# Nanobody design against a Streptomycetaceae acyl carrier protein

The target is an acyl carrier protein from Streptomycetaceae.

Target sequence: MSATRSGVELSPERKAQVKEIVCEVLEVDPAEVLDSTLFIEELDADSLRTIEMLAGLERTLGIDLAEAPIEGMVNLDGVYAVVAESEAK

Starting nanobody, numbered sequentially along the chain: QVQLQESGGGLVQAGGSLRLSCAGSGRTEDIFLNAWFRQAPGKEREFVSSINVGSGRAVYRDSVKGRFTIARDNAANAVYLQMNSLKPEDTAVYYCAAFDGETFSRYWGQGTQVTVSS

The predicted pose of the binder on its target:
Amino acid sequence: MSATRSGVELSPERKAQVKEIVCEVLEVDPAEVLDSTLFIEELDADSLRTIEMLAGLERTLGIDLAEAPIEGMVNLDGVYAVVAESEAK
Amino acid sequence: QVQLQESGGGLVQAGGSLRLSCAGSGRTEDIFLNAWFRQAPGKEREFVSSINVGSGRAVYRDSVKGRFTIARDNAANAVYLQMNSLKPEDTAVYYCAAFDGETFSRYWGQGTQVTVSS
Repeated sequence: MSATRSGVELSPERKAQVKEIVCEVLEVDPAEVLDSTLFIEELDADSLRTIEMLAGLERTLGIDLAEAPIEGMVNLDGVYAVVAESEAK
Repeated sequence: QVQLQESGGGLVQAGGSLRLSCAGSGRTEDIFLNAWFRQAPGKEREFVSSINVGSGRAVYRDSVKGRFTIARDNAANAVYLQMNSLKPEDTAVYYCAAFDGETFSRYWGQGTQVTVSS
């Protein structure tokens, strides 16, 4: 049973929206951030930034992330996966 | 343009309780997340708790789970931190914070001292 394996990945346009929100929360230049860039280790994000990202994504995208597995939200790839899983439901 | 004012700090014996309050004023309509942080002398400021204004979902640092409760009064635009079973290691200046969902700015209060004696 693998509901998250619908085979659907966020569109490039949706990824761009997510990246914009995340970079605004982190106060970093999107041009300096790769999908694999670690938020804490490479961008000096503090421990609350993940919670702020979730709240910002919920507010801006109108989605519910209450059950998001925040441990995996260490970079944009992890955030994309969380948003994609939420939207598949 | 958000002003936060903490109150409720003080000196308490270990095992005691305190309730911190944080009154918000100014342009607060876009505040989507409130939080409490604390900072002990010589230590980095650390997260204590947060509450999502829309959903009411609360998050706590592990060391305070079961002892501290965050709450928000939307009508009063106020945030509270009920601190029970206090320990000497909870001694710190406690800061409230607010996060604007339109600008993604953080706002901080001035801090209130909590001192827990053994």

All structures and binding outcomes here are computational predictions, and none has been measured.

## The CDR loops around target L48 to R59

The first design carries N52E. In CDR2 of the nanobody, N52 makes a hydrogen bond to target E58. With glutamate there, the design is far less likely to bind, by the model, and the starting sequence remains the working design. No reliable binding arrangement emerges, plausibly because a neutral hydrogen-bond partner has become a negative charge beside another one.

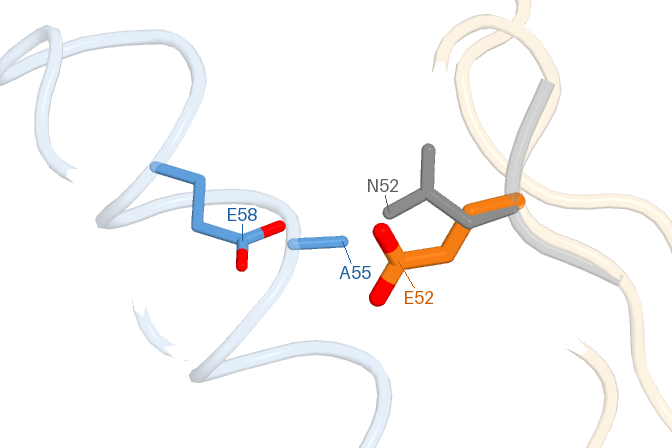
N52E overlaid on the working design's pose near target A55 and E58, with the old side chain gray, the new one orange and target residues blue. Only one of the repeated predictions is pictured each time, with dashes for its possible hydrogen bonds; a bond that most other predictions lack is treated as absent in the text.

E102Y changes a CDR3 glutamate that only grazes target R59. The model makes this design much less likely to bind and cannot place it with confidence. Even a glancing glutamate may supply useful attraction to the arginine, or the tyrosine ring may simply lack room.

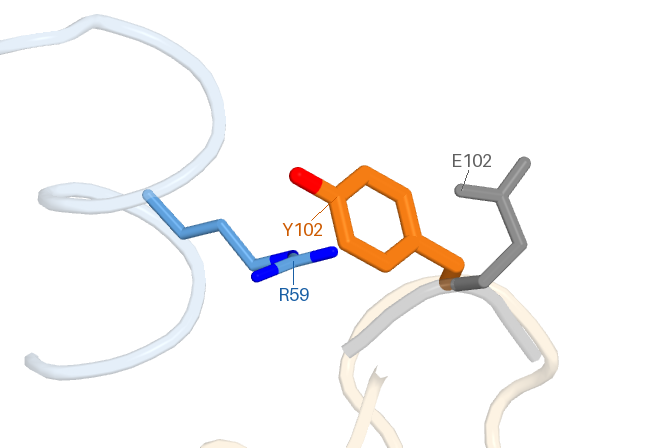
E102Y superimposed on the working design's pose, beside target R59.

Back in CDR2, S50W replaces a serine just within reach of target L48 and I51. Predicted binding becomes far less likely, with no dependable complex to inspect. Those hydrophobic neighbors might seem to suit tryptophan, but the space probably cannot hold so large a ring.

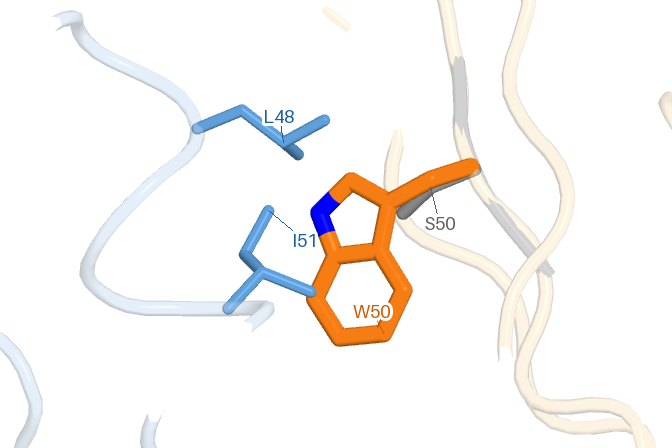
S50W laid onto the working design's pose, with target L48 and I51.

R106K alters a CDR3 arginine that forms salt bridges with target D46 and E52, close to the like charge of target R49. The lysine design is far less likely to bind, by the model, and its position is uncertain. Since the charge is retained, arginine's reach and broad guanidinium group may be what lets it engage both carboxylates.

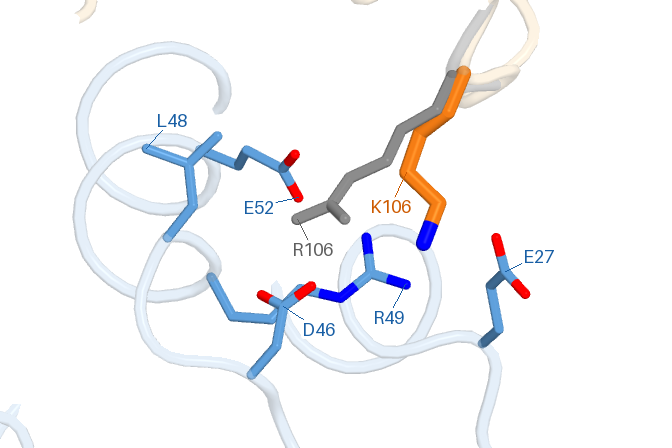
R106K overlaid on the working design's pose, among target E27, D46, L48, R49 and E52.

N52Q lengthens the nanobody amide that hydrogen-bonds to target E58. This design comes out less likely to bind in the model, a milder setback than with glutamate, though again without a trustworthy pose. Together the two changes suggest that extra length is costly here and negative charge adds to the cost.

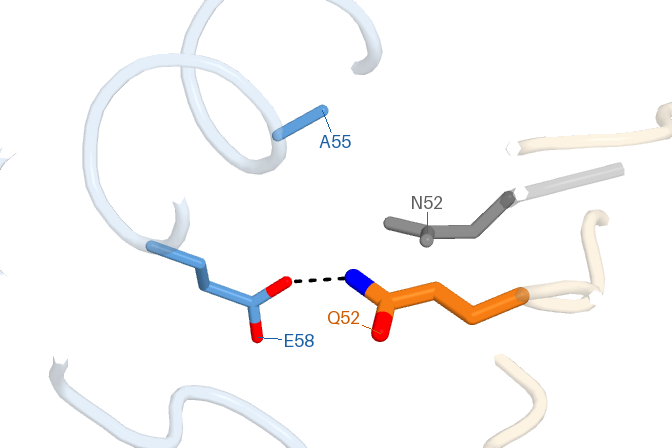
N52Q beside target A55 and E58.

In CDR3, F99S removes a ring that rests on target L48 and E52. By the model, the design is about as likely to bind as before, and the change is not carried forward. The serine touches target E52 and hydrogen-bonds to it, while nanobody F32 gains contact with target E52 and nanobody F104 with target G56. These additions may offset the lost packing against target L48.

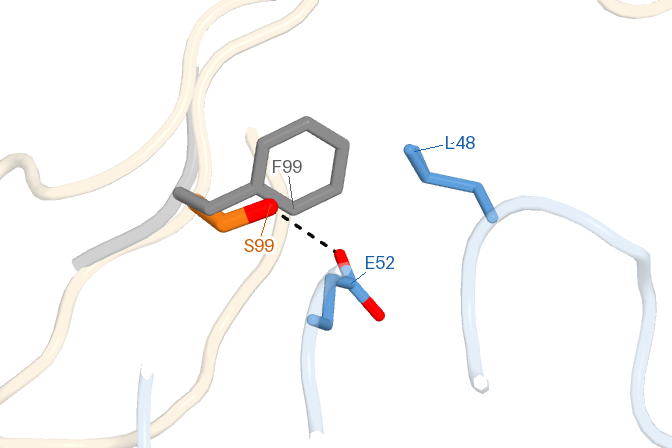
F99S with target L48 and E52.

R57K changes the CDR2 arginine lying against A66, in a loop of the target. Binding is much less likely in the prediction, which yields no convincing complex. That contact alone does not explain so large an effect.

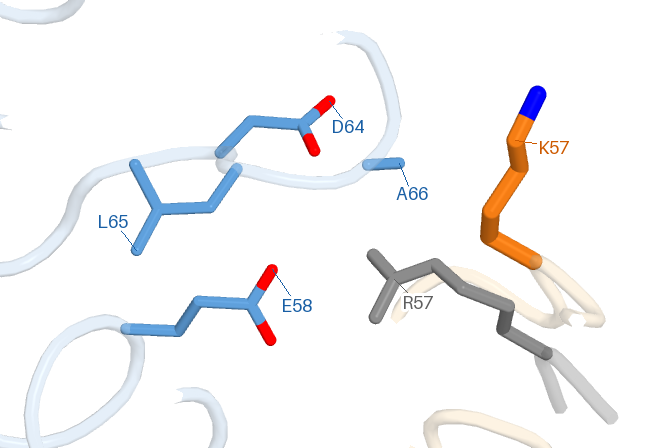
R57K near target E58, D64, L65 and A66.

R106H puts histidine in place of the CDR3 arginine that bridges target D46 and E52. The model finds this design far less likely to bind and leaves its placement unresolved. Histidine is shorter and mostly uncharged at neutral pH, so it presumably cannot maintain the salt bridges.

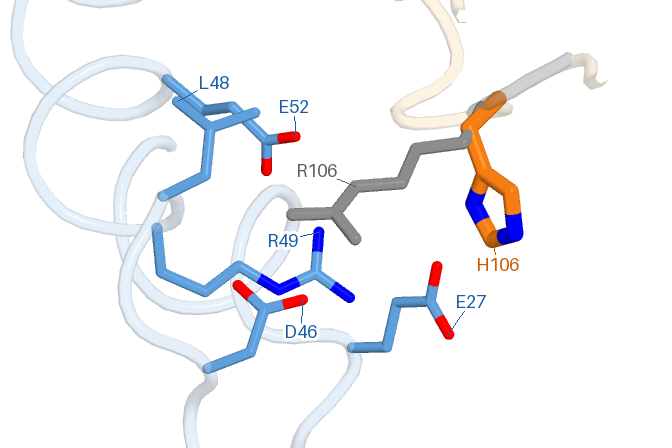
R106H superimposed on the working design's pose, with target E27, D46, L48, R49 and E52.

R106Y offers the same pair of target acids a tyrosine instead of arginine. It too is far less likely to bind, by the model, and has no reliable pose. Tyrosine has length and can donate a hydrogen bond, but a neutral hydroxyl is probably a poor substitute for the charged group.

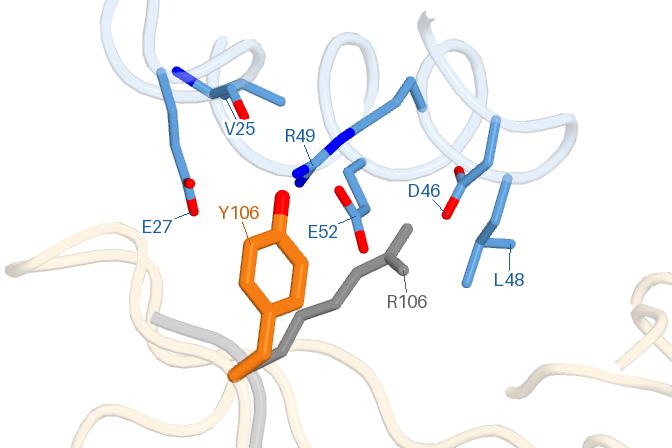
R106Y laid onto the working design's pose, with target V25, E27, D46, L48, R49 and E52.

## CDR1 against the helix around target A55

L33M changes a CDR1 leucine nestled against target I51 and E52. Modelled binding is much less likely, and the complex is too uncertain to read contacts from. Both side chains are hydrophobic, so leucine's branched shape may fit better than the longer, more flexible methionine.

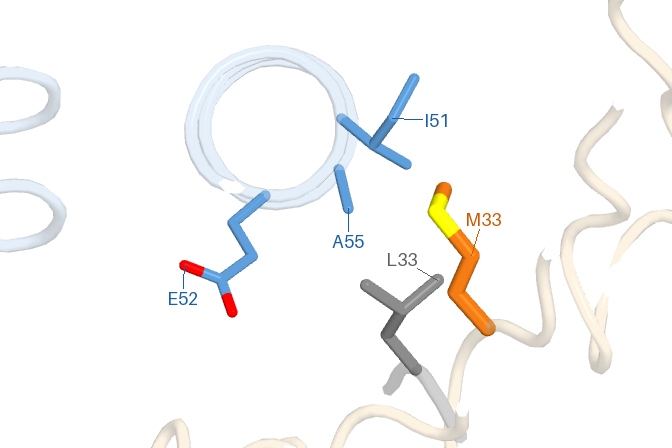
L33M with target I51, E52 and A55.

Next door, F32L replaces a ring that lies on target A55 and R59. This design is far more likely to bind, by the model, and becomes the working design. Leucine keeps both partners, and new contacts appear elsewhere: nanobody L33, F37 and F104 reach target A55, D46 and G56, respectively. The smaller side chain may let the whole binding face settle more closely.

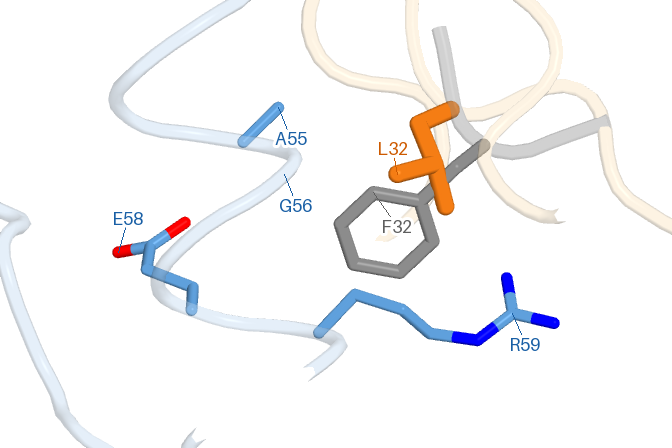
F32L beside target A55, G56, E58 and R59.

## CDR3, the target helices and the acidic pair

With F32L in place, F104L changes a CDR3 ring that contacts target I21, E24, V25 and G56. The model judges the result more likely to bind, so the working design is now F32L/F104L. Leucine stays against target I21, E24 and V25 but gives up G56. An aliphatic side chain may suit this largely nonpolar spot better, although the contacts alone do not explain the gain.

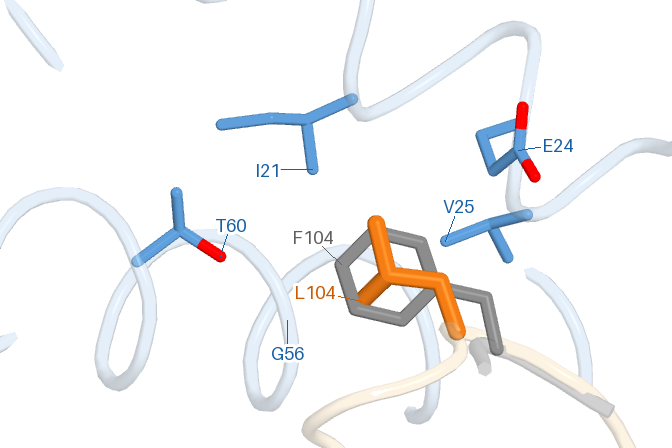
F104L among target I21, E24, V25, G56 and T60.

G101P replaces a CDR3 glycine that just brushes target R59. The design is less likely to bind, by the model, and glycine stays. Proline packs against target R59, and nanobody L104 and R106 pick up target G56 and R49, respectively. In CDR1, however, D30 and L32 lose their packing with target R59, and L33 loses target A55. A stiffer CDR3 may be gaining contacts at CDR1's expense.

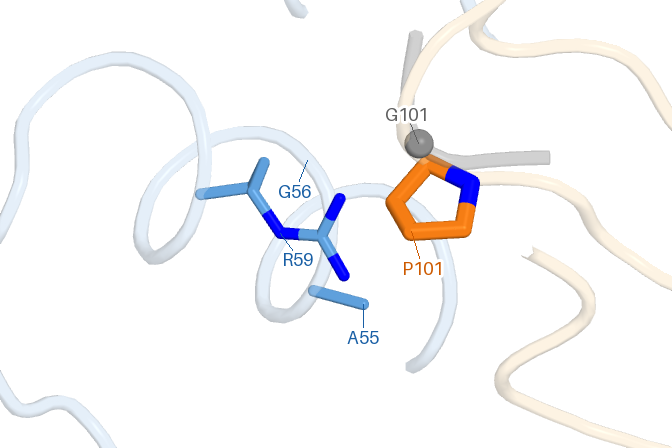
G101P with target A55, G56 and R59.

L104K puts a charge where the nanobody's leucine meets target I21, E24 and V25. The prediction makes binding less likely, so leucine is kept. Lysine touches target E24, V25 and G56 and hydrogen-bonds to target T60, but it loses target I21, and nanobody D30 no longer packs against target R59. The hydrogen bond probably does not repay the cost of setting a charge against nonpolar surface.

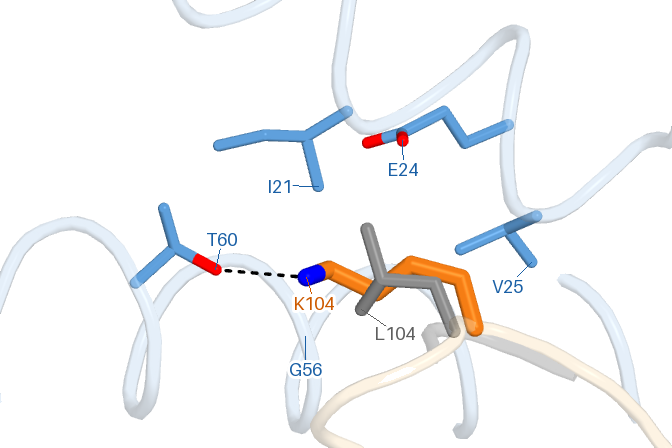
L104K among target I21, E24, V25, G56 and T60.

R106K is now made in the F32L/F104L background, where the arginine bridges target D46 and E52, leans on target L48 and sits near target R49. Once more the model finds binding far less likely and gives no secure pose. The two leucines apparently do not relieve the dependence on arginine.

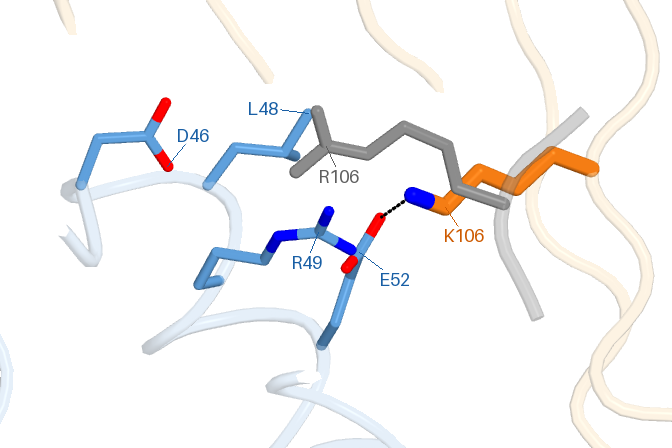
R106K with target D46, L48, R49 and E52.

R106V exchanges that same bridging arginine for a short, branched side chain. This design is also much less likely to bind, by the model, and cannot be positioned reliably. Valine could in principle pack near target L48, but it offers the two acids nothing, which is the likely problem.

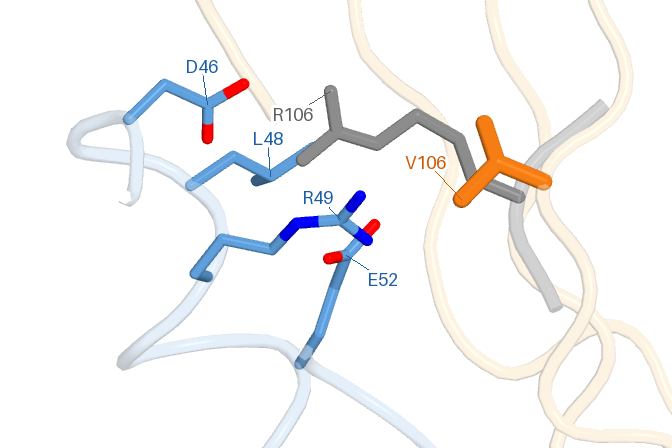
R106V overlaid on the working design's pose, with target D46, L48, R49 and E52.

## The whole interface

The best design overall is F32L/F104L, which by the model is far more likely to bind than the start and has a confidently predicted interface.

Final sequence: QVQLQESGGGLVQAGGSLRLSCAGSGRTEDILLNAWFRQAPGKEREFVSSINVGSGRAVYRDSVKGRFTIARDNAANAVYLQMNSLKPEDTAVYYCAAFDGETLSRYWGQGTQVTVSS

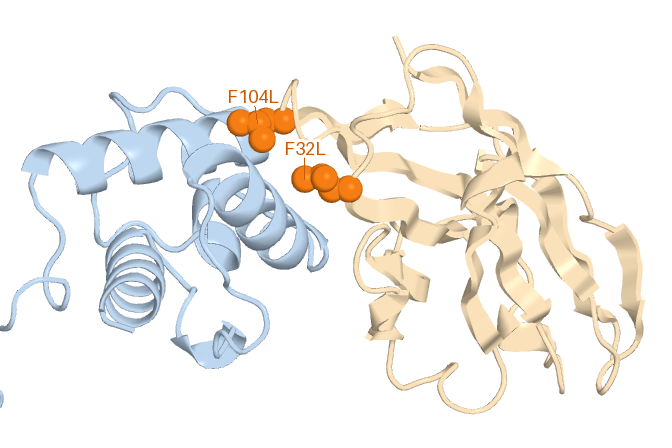
The final complex, with the target pale blue, the nanobody pale orange and the side chains changed by F32L/F104L as orange spheres.

The predictions favor hydrophobic packing on the target's helices, flanked by salt bridges. On one side, they call for arginine at nanobody position 106 to pair with target D46 and E52; lysine, histidine, tyrosine and valine all fall far short. On the other, nanobody D30 and E102 pair with target R59 in the final complex. Leucine is the preferred side chain among those tried at three nanobody positions: 32 against target A55 and R59, 33 against target I51, E52 and A55, and 104 against target I21, E24 and V25. Nanobody A35, F37 and F47 cover target L48, and nanobody V59 meets target I51, though these, like D30, are never varied.

Elsewhere in the nanobody, the predictions favor keeping the small S50 and G101, the short amide of N52, and R57, which ends up hydrogen-bonded to the backbone of target A66. Position 99 tolerates serine, at least in the starting background. They argue against an acid facing target E58, a bulky ring at nanobody position 50 or 102, proline at 101 and lysine at 104, and against assuming that a conservative change such as R57K or L33M is harmless.